An aspartate on a loop of the target, flanked by an alanine and a glycine, offered its negative charge to a cluster of the binder's arginines. The target was a bacterial GAF domain-containing protein, and the binder a helical minibinder of 91 residues. All structures were computed rather than measured, as was every verdict on whether a mutation strengthened, weakened or maintained binding.

Target sequence: MISLSPTSITSRLPLGDFRARCQALCEALRTAHPQYDWIGLYWVDGDHLVLGPWTGDEPTEHTRIPIAQGICGAAVREDQTIIVDDVHSDPRYLSCFVSTRSEIVVPIYADGLVIGEIDIDGKNVKDFDASDQKFLEAIAEFIGREWPGRW

Starting binder sequence: DDDDDDDDEAARQIRRRYIRAIRRIYRQFKKAKNRKQRRKAIRRMARFIERIRNLFKNHSKYPRISRILFRIALKVLKEMLREDDLEDLLQ

That aspartate was Asp111, and in the starting model it formed salt bridges with Arg44, Arg47 and Arg51 from the binder's second helix. The binder's first helix lay across the neighbouring surface, from the target's Asp47 past Val76, Arg77 and Asp79 to Gly112, Leu113 and Val114. From a binder loop, His59 reached the target's Asp45 and Gly46. Each variant was built on the best design so far, called the current lead, and compared with it.

For A21F/K61R, the predicted binding outlook was negative. The binder's Ala21, in the first helix, had rested against the target's Gly112 and Leu113, while Lys61, in a loop, only grazed the target's Asp47. The variant gave no reliable bound structure. A phenyl ring may have been too large for a place where the helix ran so close to the target, although the two mutations were not separated.

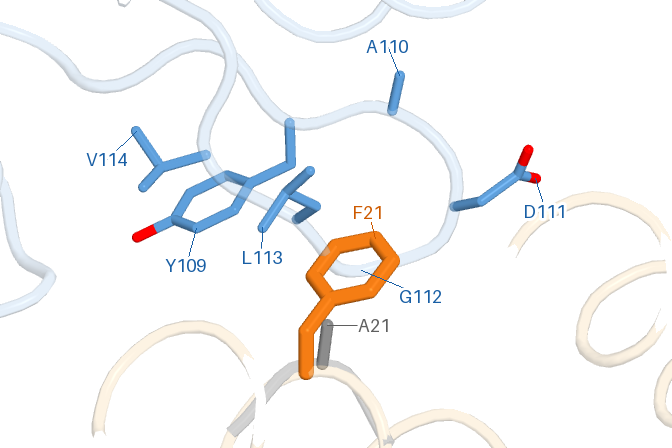
A21F laid onto the earlier design's pose near the target's Gly112 and Leu113, with the old side chain gray, the new one orange and target residues blue. The close-ups each come from a single predicted structure, whose polar contacts are dashed; a bond that most other predictions lack is treated as absent in the text.

R17Q/R20K/R44K was predicted to be very harmful to binding. In the first helix, Arg17 had hydrogen-bonded to the backbone of the target's Gly46 and lain against Val76 and Val114, while Arg20 bonded to the backbone of Arg77 and touched Asp79. Arg44 had paired with the target's Asp111. Losing several guanidinium groups at once plausibly removed too much hydrogen bonding, but with no trustworthy pose, the blame could not be divided.

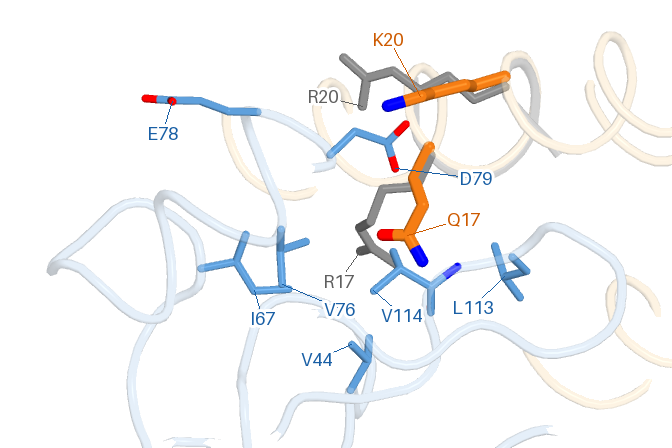
R17Q and R20K laid onto the earlier design's pose, with the target's Val76, Asp79 and Val114.

According to the prediction, R24H made the binder worse at holding the target. From the first helix, Arg24 had formed a salt bridge with the target's Asp79, packed against Tyr109 and Gly112, and hydrogen-bonded to the Gly112 backbone. Histidine is shorter and mostly uncharged, so it probably could not serve both the acid and the backbone. The model could not place this variant with confidence.

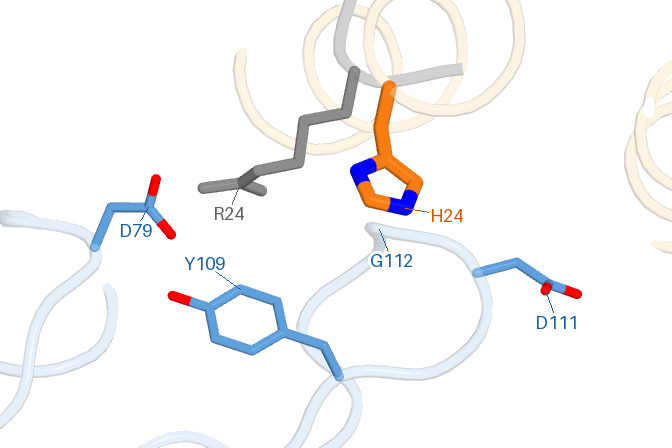
R24H with the target's Asp79, Tyr109 and Gly112.

R44K on its own gave a binder likely on par with the current lead, and it was not kept. Lys44 still lay against the target's Asp111 but no longer made the arginine's salt bridge. That bridge seemed dispensable, perhaps because the binder's Arg47 and Arg51 already engaged the same carboxylate and lysine kept a positive charge nearby.

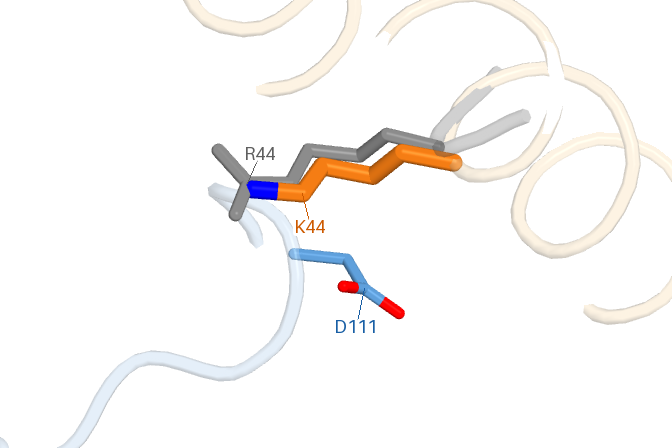
R44K beside the target's Asp111.

With Y18F/R51Q/K61R, the binder likely ranked far below the current lead. Tyr18, in the first helix, had packed against the target's Leu113, and Arg51, in the second, had bridged to Asp111. The mutations removed the tyrosine's hydroxyl and the charge at position 51, and repeated the conservative swap at position 61. No dependable pose emerged. The missing charge was a reasonable suspect, but it was never tested alone.

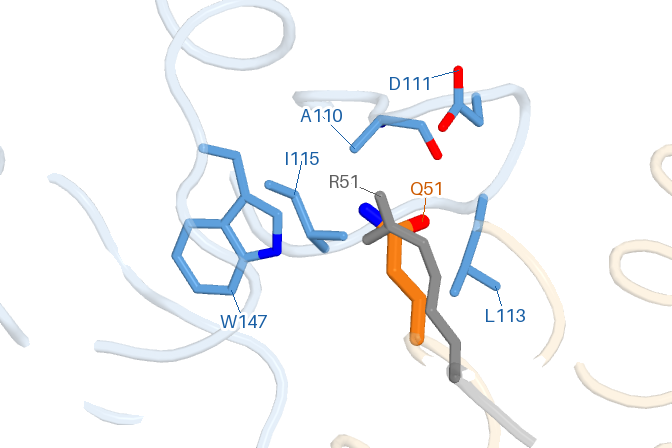
R51Q with the target's Asp111, Leu113 and Trp147.

Introducing R20D/R44N/R47M sharply decreased the predicted affinity. The mutations stripped positive charge from binder positions 44 and 47, both partners of the target's Asp111, and put a carboxylate where Arg20 had lain against the target's Asp79. Weaker attraction at one aspartate and repulsion at the other would explain the result, although there was no credible bound model to confirm it.

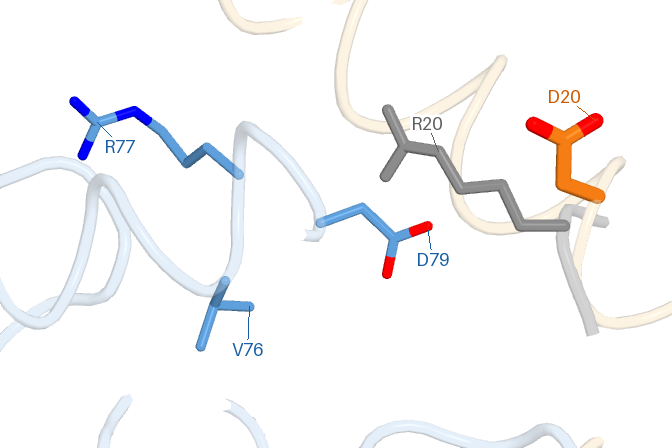
R20D with the target's Val76, Arg77 and Asp79.

The computed outlook for Q13I/I14V/R44K was positive, and this variant became the current lead. In the first helix, Gln13 had touched only the target's Arg77, whereas Ile13 also packed against Ile67 and Ala68. Position 14 stayed at the margin, brushing the target's Gly46 and now Ile67, and Lys44 sat against Asp111. The binder's Arg17 also rearranged, exchanging its hydrogen bond to the Gly46 backbone for one to the Val114 backbone and shifting its packing from Val114 to Val44 and Leu113.

Since R44K alone had been neutral, the gain probably arose in the first helix. Isoleucine covering a nonpolar patch was the most natural explanation, though its effect was not separated from that of I14V.

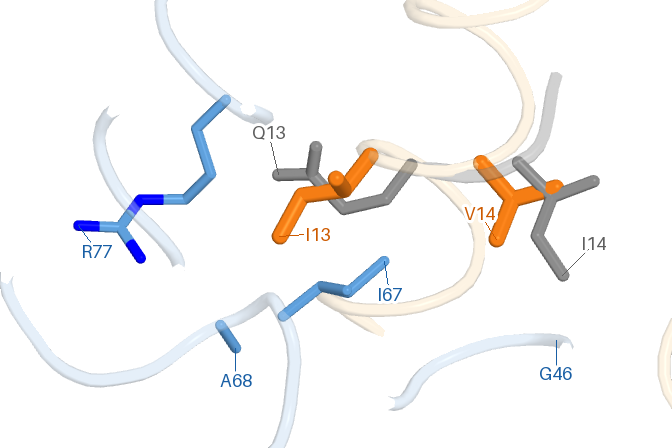
Q13I and I14V with the target's Gly46, Ile67, Ala68 and Arg77.

For modelled binding, A21Q was severely damaging. The alanine's methyl group had fitted against the target's Gly112 and Leu113, and with glutamine there the complex had no convincing pose. Together with the earlier variant containing phenylalanine, this suggested that binder position 21 had little room for a larger side chain, whether polar or nonpolar.

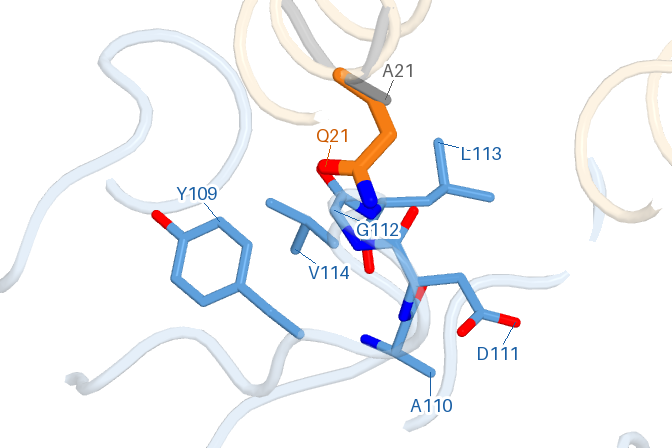
A21Q laid onto the earlier design's pose, with the target's Asp111, Gly112 and Leu113.

The prediction for R20K was a weaker hold on the target. Lys20 stayed against the target's Asp79 but lost the hydrogen bond to the Arg77 backbone, and a regained contact between the binder's Arg17 and the target's Val114 did not compensate. Because the charge was conserved, the loss pointed to arginine's reach and hydrogen-bonding geometry as the useful features.

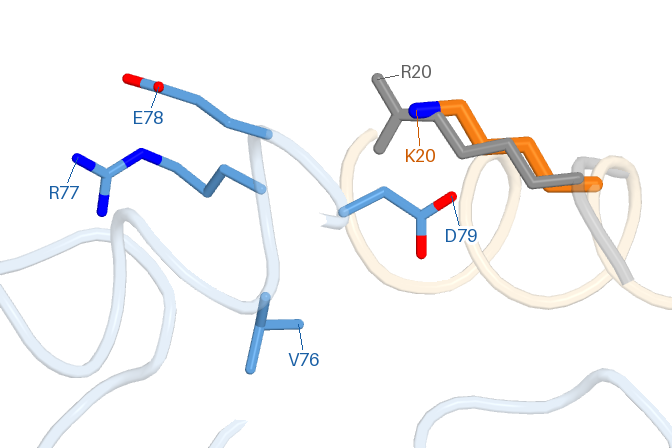
R20K with the target's Arg77 and Asp79.

R39L likely bound about as tightly as the current lead and was left behind. Position 39 belonged to the binder's second helix, and neither arginine nor leucine made a lasting contact with the target. Removing a positive charge away from the interface appeared to cost little.

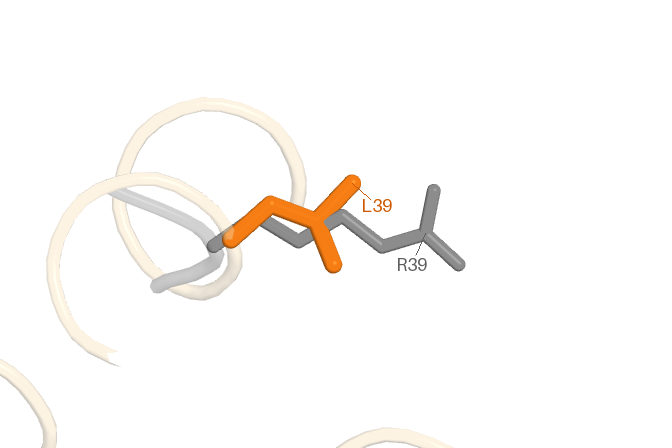
R39L, with no target residue close enough to be drawn.

With R17M, the binder was predicted to rank above the current lead, which it replaced. Arg17 had packed against the target's Val44 and Leu113 and hydrogen-bonded to the Val114 backbone. Met17 gave up that bond and settled against Val44, Val76 and Val114. A flexible, nonpolar side chain presumably suited these valines better than a charged group, which is costly to take out of water.

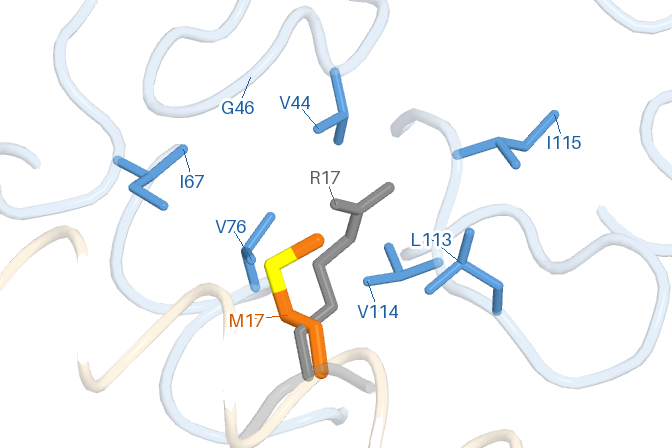
R17M with the target's Val44, Val76, Leu113 and Val114.

Introducing F48L/R64E increased the computed affinity, and both mutations were carried forward. Leu48, in the second helix, packed against the target's Leu113 just as phenylalanine had. The binder's position 64, in the third helix, had no persistent target contact before or after its charge was reversed. The contacts did not explain the gain, and neither mutation could be credited alone.

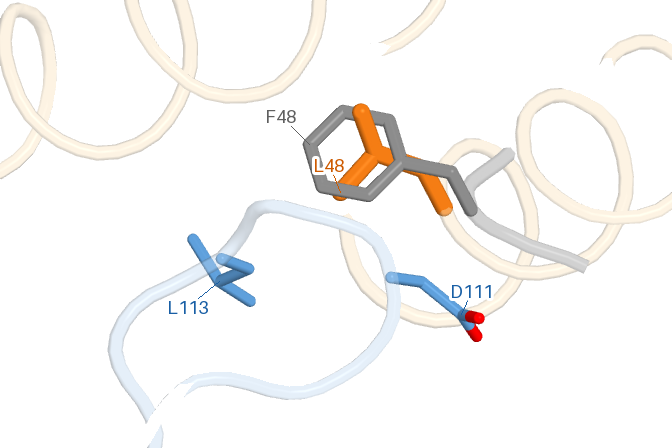
F48L with the target's Asp111 and Leu113.

For I13V/Y18Q/R24F, the predicted outlook was strongly negative. The shorter Val13 kept the target's Ile67 and Arg77 but lost Ala68, and Gln18 hardly reached Leu113. Phe24 lay against Asp111 and Gly112, without the arginine's salt bridge to Asp79, its backbone hydrogen bond or its contact with Tyr109.

The changes spread to other binder residues. Arg20 traded its bond to the target's Arg77 backbone for a salt bridge with Asp79, and Glu9 and Arg16 picked up contacts with Arg77. Ala21 lost the target's Gly112, and Arg47 lost its bridge to Asp111. The first helix seemed to have settled differently, with no single mutation demonstrably responsible.

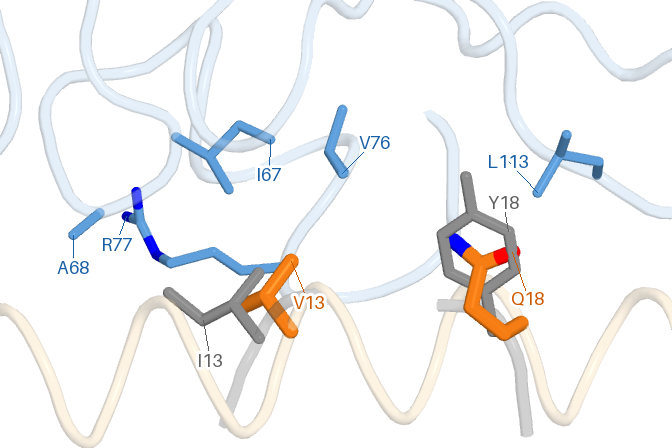
I13V and Y18Q with the target's Ile67, Ala68, Arg77 and Leu113.

H59R was inconsequential for predicted binding and was not adopted. From its loop, His59 had packed against the target's Asp45 and Gly46, hydrogen-bonding to the former and to the backbone of the latter. Arg59 replaced these contacts with a salt bridge to Asp45, but it also came near the target's own Arg64. The new attraction may have been offset by that repulsion and by the loss of the histidine's fit.

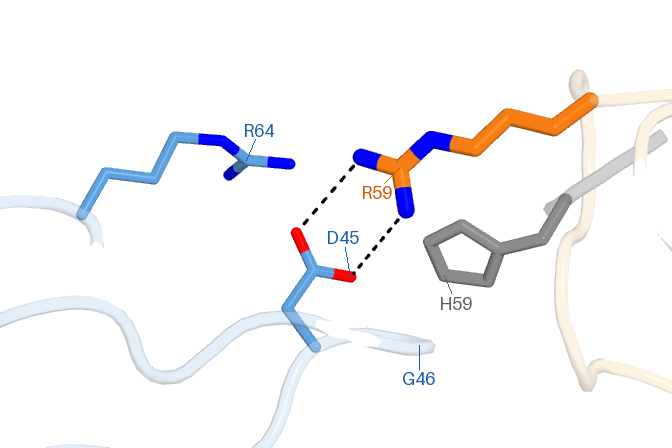
H59R with the target's Asp45, Gly46 and Arg64.

According to the model, E9L/A10N/R20K left the binder less able to hold the target. Early in the first helix, Leu9 packed against the target's Ala68, which glutamate had only skimmed, and Asn10 kept the alanine's contact with Asp47. The binder's Met17 additionally reached Ile67. Lys20, however, again lacked the hydrogen bond to the target's Arg77 backbone. As R20K alone had been unfavorable in an earlier lead, it was the likeliest cause, and it may have masked any benefit from the other mutations.

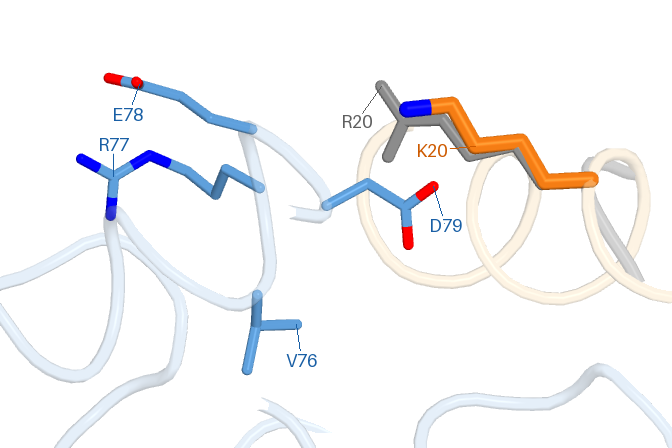
R20K with the target's Val76, Arg77 and Asp79.

I52L produced a binder expected to be about as tight as the current lead, so isoleucine stayed. Although position 52 followed Arg51 in the binder's second helix, neither side chain engaged the target consistently. Exchanging one hydrophobic isomer for the other apparently made little difference there.

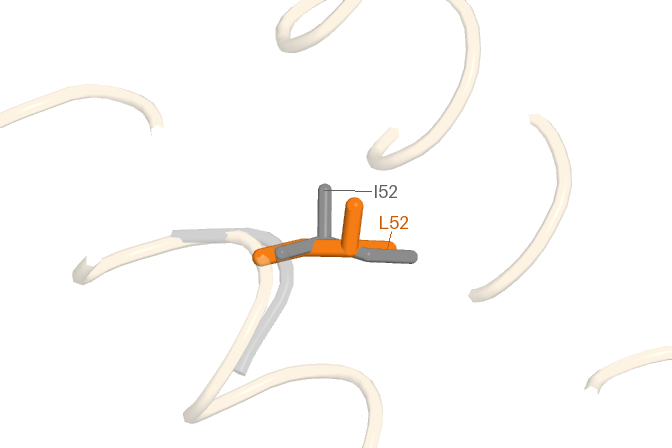
I52L, with no target residue near enough to appear.

With K57E, the binder likely ranked alongside the current lead, and the mutation was set aside. Neither lysine nor glutamate at this second-helix position kept contact with the target. The result suggested that the charge of an individual residue away from the interface need not matter much.

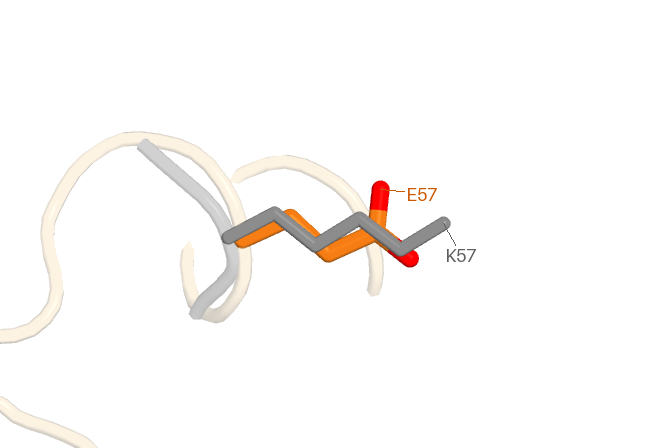
K57E, with no target residue within drawing range.

Introducing M17L decreased the predicted affinity, and methionine was retained. Leu17 still packed against the target's Val76 and Val114 but no longer touched Val44. Nonpolar character alone was apparently insufficient, and methionine's longer, unbranched chain seemed better able to span the valines.

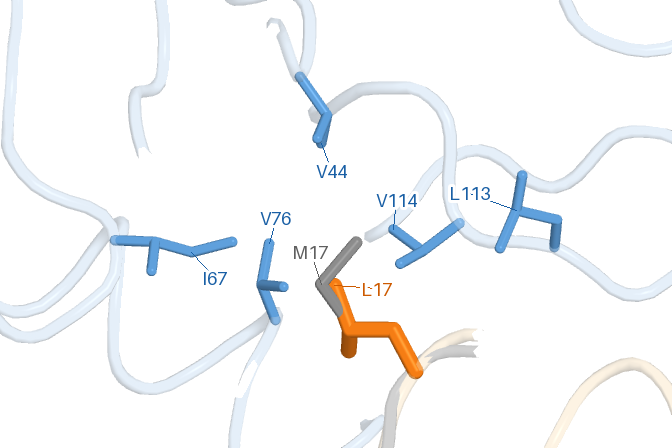
M17L with the target's Val44, Val76 and Val114.

The best design overall carried Q13I/I14V/R17M/R44K/F48L/R64E. It was predicted to bind far better than the starting design, and its interface was modelled with confidence.

Final binder sequence: DDDDDDDDEAARIVRRMYIRAIRRIYRQFKKAKNRKQRRKAIRKMARLIERIRNLFKNHSKYPEISRILFRIALKVLKEMLREDDLEDLLQ

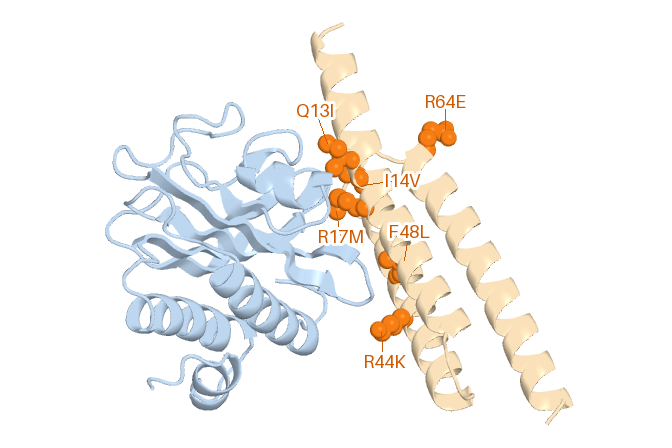
The whole final complex, with the target pale blue, the binder pale orange and the side chains that differ from the start as orange spheres.

Taken together, the predictions favored a first helix that met the target's hydrophobic surface with well-fitted nonpolar side chains. At binder position 17, methionine was preferred over arginine and leucine for the patch formed by Val44, Val76 and Val114. Isoleucine at position 13 covered the target's Ile67 and Ala68, and a small alanine at position 21 sat against Gly112 and Leu113. The binder's Tyr18 and Leu48 also packed on Leu113, though their individual contributions were not isolated.

Around that surface, the predictions favored arginine at binder positions 20 and 24, where it could lie against the target's Asp79 and hydrogen-bond to the backbone of Arg77 or Gly112, respectively. The target's Asp111 was met by the binder's Arg47 and Arg51, with either lysine or arginine acceptable at position 44. At the edge, the binder's His59 bonded to Asp45 and Gly46, with arginine a comparable alternative, while Lys61 and Tyr62 engaged Asp47. The models argued against enlarging position 21, shortening Arg20 or Arg24, and probably against draining positive charge from around the target's Asp111, and they showed little to gain from the mutations tried at binder positions 39, 52 and 57.